# A nanobody against an Acetobacterium acetyltransferase

The surface covered by this nanobody lay mostly toward the N-terminus of its target, a GNAT family N-acetyltransferase from Acetobacterium. It comprised an extended opening segment, a nearby loop and adjoining helices. Every structure and binding outcome described here was computed, not measured.

Target: MGDIMETIHEGKNKFYIGADEDDPIAQVNFSLENENKIVIEHVYVSRELREQGIGKILVEKMVDYAREEHKKITSRCSYADEILTKNKEYADIYEQQ

Starting nanobody: QVQLQESGGGLVQAGGSLRLSCAASGSTFGIQSMGWYRQAPGKQREFVAISGDTLRIYAGSVKGRFTISRDNAKNTVYLQMNSLEPEDTAVYYCNVLRQDVYYWGQGTQVTVSA

In silico complex, binder last:
Amino acid sequence: MGDIMETIHEGKNKFYIGADEDDPIAQVNFSLENENKIVIEHVYVSRELREQGIGKILVEKMVDYAREEHKKITSRCSYADEILTKNKEYADIYEQQ
Amino acid sequence: QVQLQESGGGLVQAGGSLRLSCAASGSTFGIQSMGWYRQAPGKQREFVAISGDTLRIYAGSVKGRFTISRDNAKNTVYLQMNSLEPEDTAVYYCNVLRQDVYYWGQGTQVTVSA
């Protein structure tokens, strides 16, 4: 009974993990800079869940979403910037400021 | 430092099941999470499932059909895949996070025929 099973859910301007969109255990928030560009604003992972790769999975979800929407992605979040900069497979979509 | 050995891939008809395994060996102290990604032809690699400490997280597309489990004594992660669909056809990769470093397996092919 110690295991919690969750999925990544789409919410309003975010993707989140948890039963309640308003009280998630992890999330990535984004905004639209314009009709063609998504901005990652913040990545949150609850303290007990850190260091397990969850934040990276959420950033990867943002990339998947941007590709599906045929948009470019940028970030105001240093955590996301590091992930997006270090992985060359995102070079076609990531617009670093 | 960490070697990953995947097994269990193959050809299966739609509606069928497969169980993937990934055993970690070498320097396995400090494993933070173990999980699975997949990459279909012509698509980007995508997240499938991860098993952390007490939390198991699934991509929405596989919830209810796939179950991740872990045997910590054997440093092995499993992916039970039920109700397989042709869209699940991909190379499945084991992924391990250890001491803040990601390790990847070589992948195992899963093919689901109509």
């Amino acid at each position: 009974m110690g295991d919690i099973m969750e999925t990544i859910h789409e919410g309003k301007n975010k993707f989140y993990i948890g039963a309640d969109e308003d009280d998630p255990i992890a999330q990535v928030n984004f905004s639209l800079e314009n009709e063609n560009k998504i901005v990652i604003e913040h990545v949150y992972v609850s303290r007990e869940l850190r260091e397990q790769g969850i934040g990276k999975i959420l950033v990867e979800k943002m990339v998947d979403y941007a590709r599906e929407e045929h948009k470019k992605i940028t970030s105001r979040c240093s955590y996301a910037d590091e992930i997006l900069t270090k992985n060359k497979e995102y070079a076609d979509i990531y617009e670093q400021q | 430092q960490v070697q990953l050995q995947e097994s269990g891939g193959g050809l299966v008809q739609a509606g069928g099941s497969l169980r993937l395994s990934c055993a970690a060996s070498g320097s396995t102290f400090g494993i933070q999470s173990m999980g699975w990604y997949r990459q279909a032809p012509g698509k980007q690699r995508e997240f499938v499932a991860i098993s952390g400490d007490t939390l198991r997280i699934y991509a929405g597309s596989v919830k209810g059909r796939f179950t991740i489990s872990r045997d910590n004594a054997k440093n092995t992660v499993y992916l039970q895949m039920n109700s397989l669909e042709p869209e699940d056809t991909a190379v499945y990769y084991c992924n391990v996070l250890r001491q803040d470093v990601y390790y990847w397996g070589q992948g195992t092919q899963v093919t689901v025929s109509a």

Residues are numbered sequentially along each chain, without an antibody numbering scheme. Those of the target are labelled "target"; all others belong to the binder.

Initially, CDR2 ran alongside target D3 to I8, CDR1 met target E51 and Q52, and the framework and CDR3 reached the helices. Each mutant was compared with its parent, the best design up to that point.

## 1. S33D/L55F/Y58Q/Y102W

Incorporating S33D/L55F/Y58Q/Y102W, spanning all three CDRs, was predicted to reduce affinity greatly. D33 lost serine's hydrogen bond to the target Q52 backbone. L55 had nestled among target I4, E6, I25 and L49, but the bulkier F55 retained only the last, and W102 lost contact with target K56. Q58 added a hydrogen bond to target T7. No single swap could be blamed.

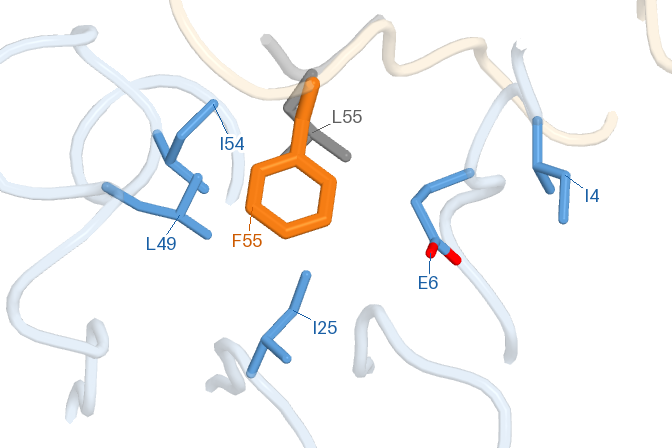
L55F near target I4, E6, I25 and L49, with the old side chain gray, the new one orange and target residues blue. In every panel, a dashed line is a polar contact in that particular model; only those that persist from model to model count as bonds in the text.

## 2. D53R

The CDR2 swap D53R seemed not to matter for predicted binding. Arginine kept the backbone hydrogen bond to target Q52, leaned against that residue and bonded to the target R50 backbone. Tolerance of a charge reversal suggested that the main chain mattered most here.

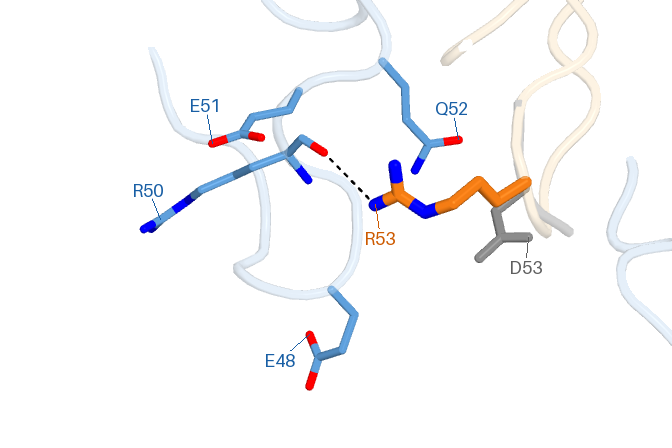
D53R beside target R50, E51 and Q52.

## 3. Q32D

Relative to the parent, Q32D in CDR1 made the modelled interaction far weaker. Glutamine had rested against target E51 and hydrogen-bonded to its backbone. Aspartate did neither and brought like charges together, a likely source of repulsion. Neighbouring S33 also lost its hold on target Q52.

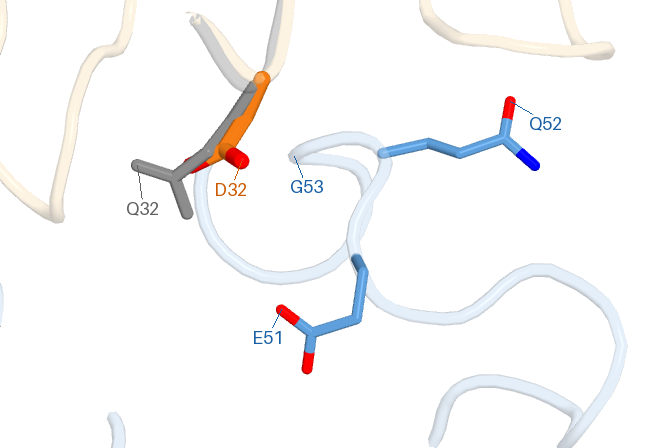
Q32D near target E51 and Q52, with the old binder laid onto the new pose.

## 4. T54I

Carrying T54I in CDR2, the binder formed a predicted interaction that roughly matched the parent's. The backbone hydrogen bond with target I4 survived, and isoleucine added nonpolar contact with that residue, apparently to little benefit.

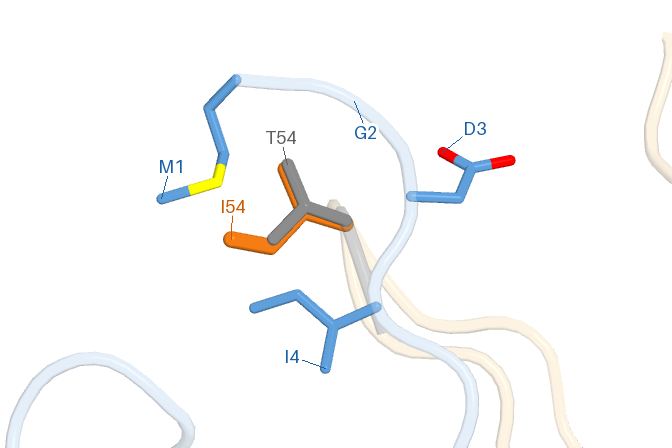
T54I next to target D3 and I4.

## 5. S33Y

Set against the parent, the CDR1 mutant S33Y was far inferior in computed binding. Serine had sat against target Q52, bonded to its backbone. With tyrosine, the complex could not be modelled reliably, perhaps because the ring had no room beside the loop.

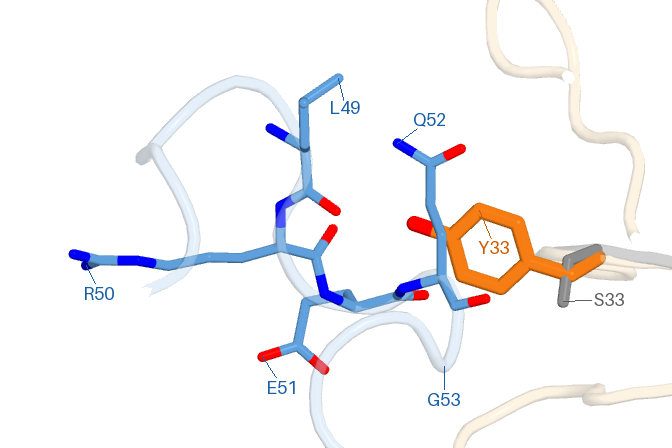
S33Y near target E51, Q52 and G53, with the mutant laid onto the parent's pose.

## 6. T54F/Y102R

The T54F/Y102R mutant was expected to bind much more weakly. In CDR2, F54 preserved the backbone bond with target I4. In CDR3, R102 touched target K56 as tyrosine had, but now set positive charge against positive charge. Repulsion was a plausible cause, although neither swap was tested alone.

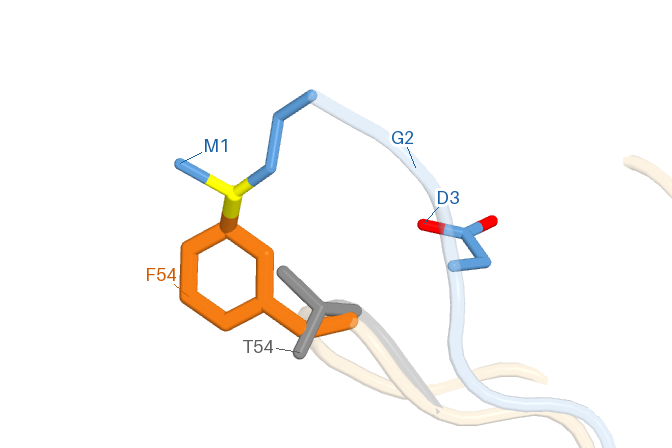
T54F beside target M1, G2 and D3.

## 7. G52K/I57R/A59T/D100Y

Introducing G52K/I57R/A59T in CDR2 with D100Y in CDR3 sharply lowered predicted affinity. No dependable binding arrangement emerged. In the parent, G52 and A59 had grazed target Q52 and T7, D100 had lain near the like-charged target E51, and I57 had contacted target I17 and I54. Arginine on that hydrophobic patch and lysine in glycine's small space were both suspects.

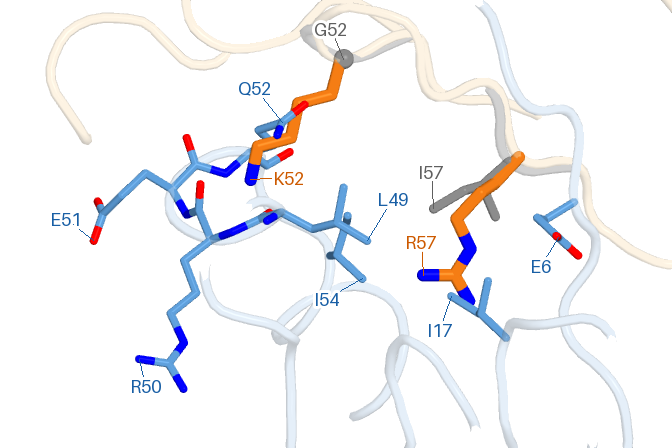
I57R and G52K near target I17, Q52 and I54, with the mutant laid onto the parent's pose.

## 8. Y58L

Y58L in CDR2 appeared to help binding in the prediction. Leucine kept tyrosine's contact with target M5 and its backbone bond with target E6, while a backbone bond to target T7 replaced that to target I8. F47 lost contact with target I8. An aliphatic side chain may have suited the methionine better, though the contacts did not clearly explain the gain. This mutant became the parent.

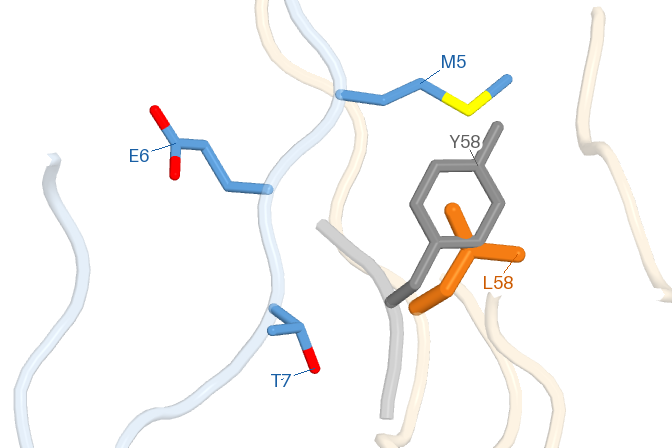
Y58L alongside target M5, E6 and T7.

## 9. Q32Y/D53N/L55I/L97Y

Across the three CDRs, Q32Y/D53N/L55I/L97Y made the predicted interaction weaker. Y32 only brushed the target loop, forfeiting the bond to the target E51 backbone, and I55 fell short of target I25. N53 kept its backbone bond, while Y97 touched target E51 as well as Q52. The losses may have outweighed that addition.

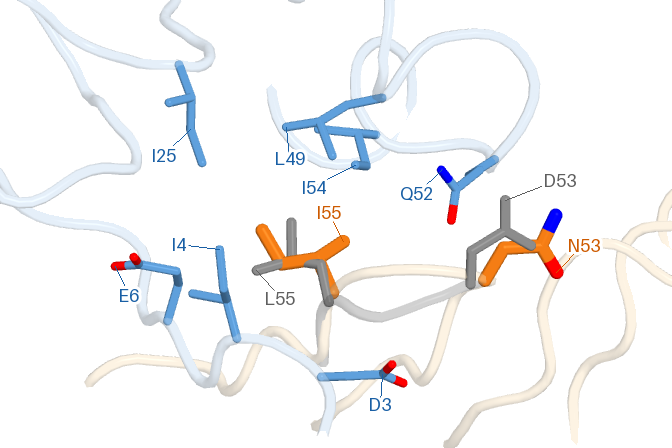
L55I and D53N near target I4, E6, L49 and Q52.

## 10. L58M

With L58M in CDR2, the modelled interaction was about as strong as the parent's. Methionine, also hydrophobic, reproduced leucine's contact with target M5 and its backbone bonds to target E6 and T7.

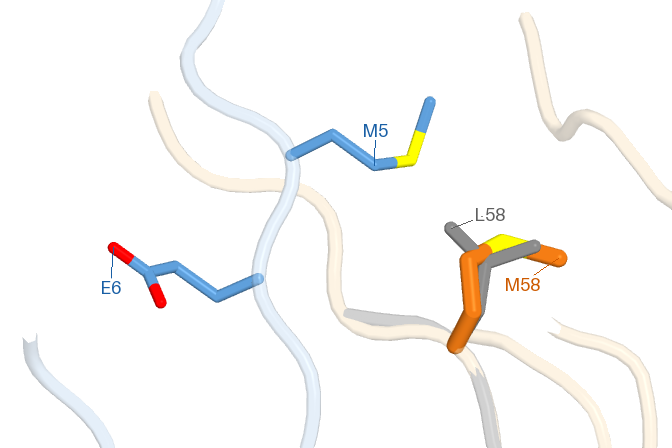
L58M beside target M5 and E6.

## 11. I57V

The CDR2 mutant I57V proved indistinguishable from the parent in computed binding. The shorter valine kept target I17, lost target I54 and picked up target T7 and I57. T54 also gained hydrogen bonds to target Q52. These changes may have balanced out.

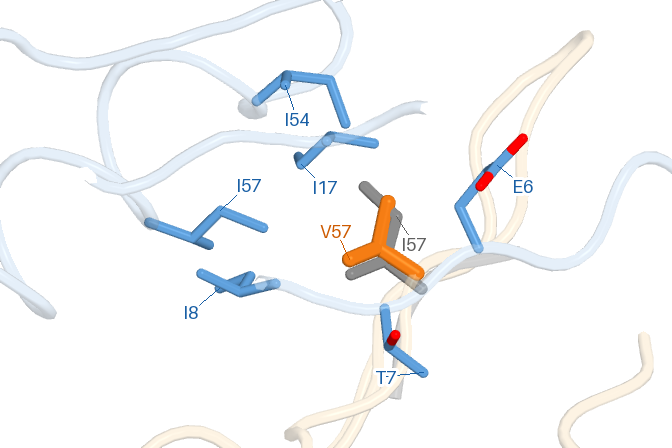
I57V among target T7, I17, I54 and I57.

## 12. G52E/R56Y

One would expect G52E/R56Y, both in CDR2, to bind far more weakly than the parent. Its placement on the target was uncertain. Tyrosine replaced an arginine that had touched target D3 and M5, while glutamate replaced the glycine beside target Q52. As in mutant 7, crowding at position 52 was possible but unproven.

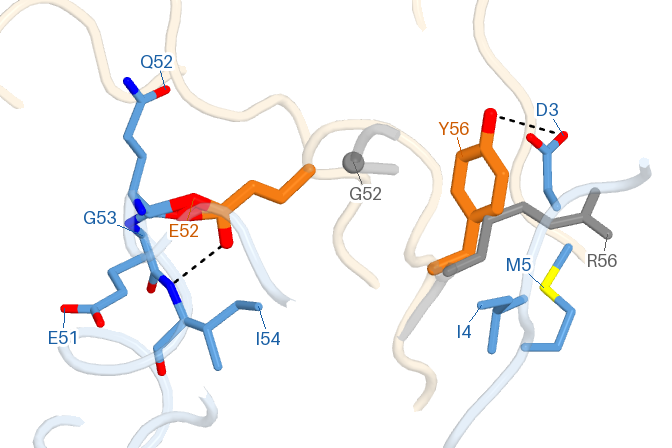
R56Y and G52E near target D3, M5, E51 and Q52.

## 13. L55V/R56E

Incorporating L55V/R56E in CDR2 was predicted to boost affinity. V55 kept target E6 and L49 but gave up target I4 and I25. E56 lost contact with target D3, yet retained target M5 and the backbone bonds with target I4 and E6.

Meanwhile, T54 traded its bond with target I4 for hydrogen bonds to target Q52 and the target E48 backbone. This resettling may have helped, although similar bonds to target Q52 had brought no net gain in mutant 11. Both swaps were carried forward.

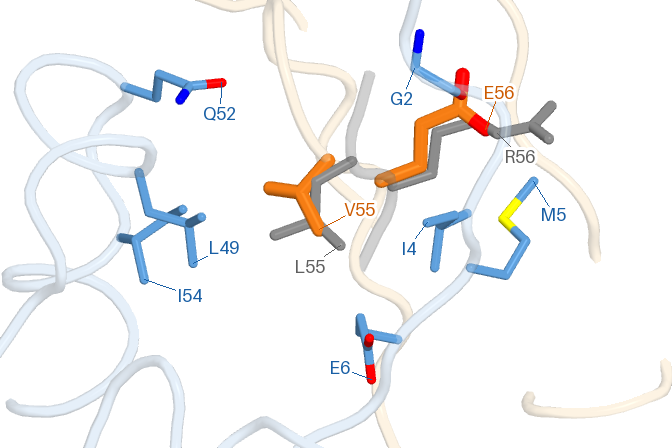
R56E and L55V near target I4, M5, E6 and L49.

## 14. Q32R/E56R/I57L/L58I

Q32R in CDR1, together with E56R/I57L/L58I in CDR2, seemed to improve predicted binding. R32 replaced glutamine's hydrogen bond with a salt bridge to target E51. The restored R56 formed a salt bridge with target D3, though it lost the backbone bond with target I4.

L57 kept target E6 and I17 and exchanged target I54 for target T7, I8 and I57, while V55 took up the contact with target I54. I58 behaved like leucine. Complementary charges and broader packing probably contributed, but no swap was isolated. All four entered the new parent.

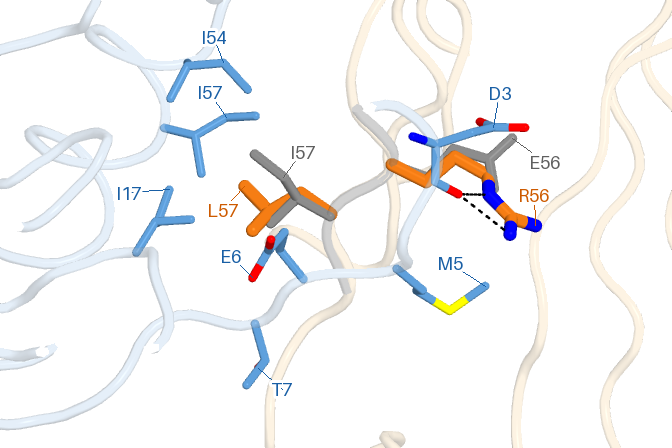
I57L and E56R near target D3, M5, T7, I17 and I57.

## 15. D53N

Relative to this parent, D53N in CDR2 left the modelled interaction essentially unchanged. Asparagine preserved the backbone bond to target Q52, again suggesting that charge mattered little here.

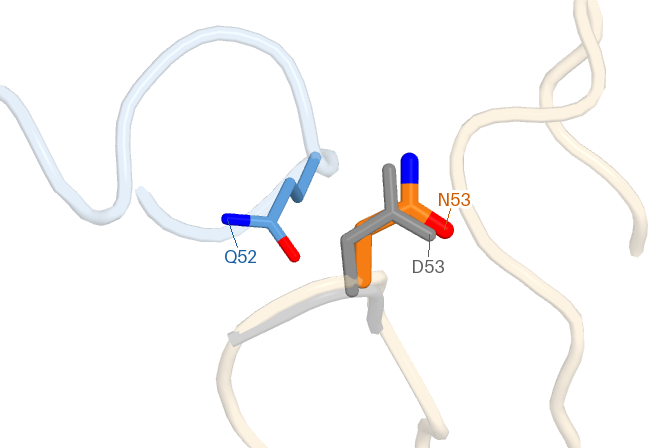
D53N beside target Q52.

## 16. I58K

Carrying I58K in CDR2, the binder was predicted to interact far more weakly. No trustworthy complex was obtained. Isoleucine had lain against target M5, and a charged lysine presumably suited that nonpolar contact poorly.

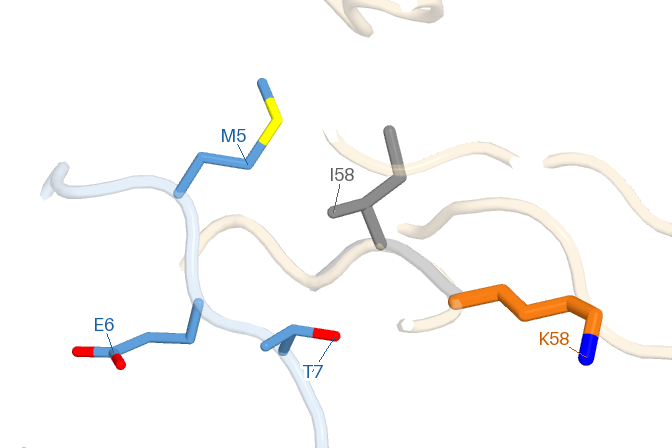
I58K near target M5, E6 and T7, with the mutant laid onto the parent's pose.

## What the target wants from a binder

Mutant 14 was the best design overall, differing from the start by Q32R/L55V/I57L/Y58I. Its interface was modelled with confidence, and its predicted binding was far better than the starting nanobody's.

Final nanobody: QVQLQESGGGLVQAGGSLRLSCAASGSTFGIRSMGWYRQAPGKQREFVAISGDTVRLIAGSVKGRFTISRDNAKNTVYLQMNSLEPEDTAVYYCNVLRQDVYYWGQGTQVTVSA

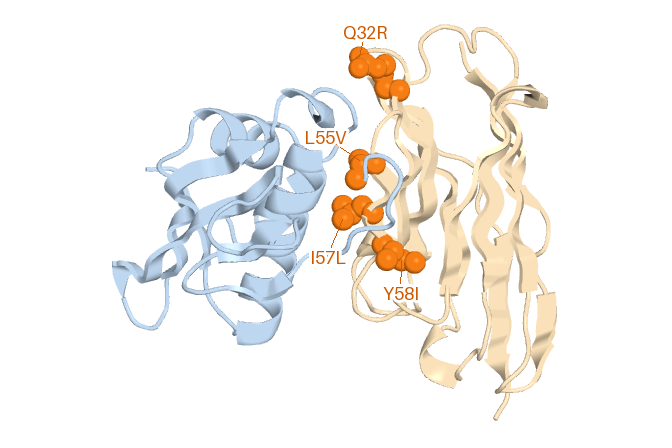
The final complex, with the target pale blue, the binder pale orange and side chains that differ from the start as orange spheres.

The predictions favored a CDR2 that bonded through its backbone to target E6 and T7 and presented medium-sized or small hydrophobic side chains. These were valine at 55 against target L49 and I54, leucine at 57 against target I8, I17 and I57, and leucine, methionine or isoleucine at 58 against target M5.

Around this core, the best design placed R32 at target E51 and R56 at target D3, although glutamate at 56 also appeared in an improved mutant. S33, D53 and T54 hydrogen-bonded to target Q52, with position 53 tolerating varied charge. Framework Y37 and R45, never varied, paired with target E60 and E89.

The clearest things to avoid, according to the predictions, were aspartate at 32, tyrosine at 33 and lysine at 58. Evidence from combined swaps also advised, less firmly, against replacing G52 or placing arginine at 57 or 102.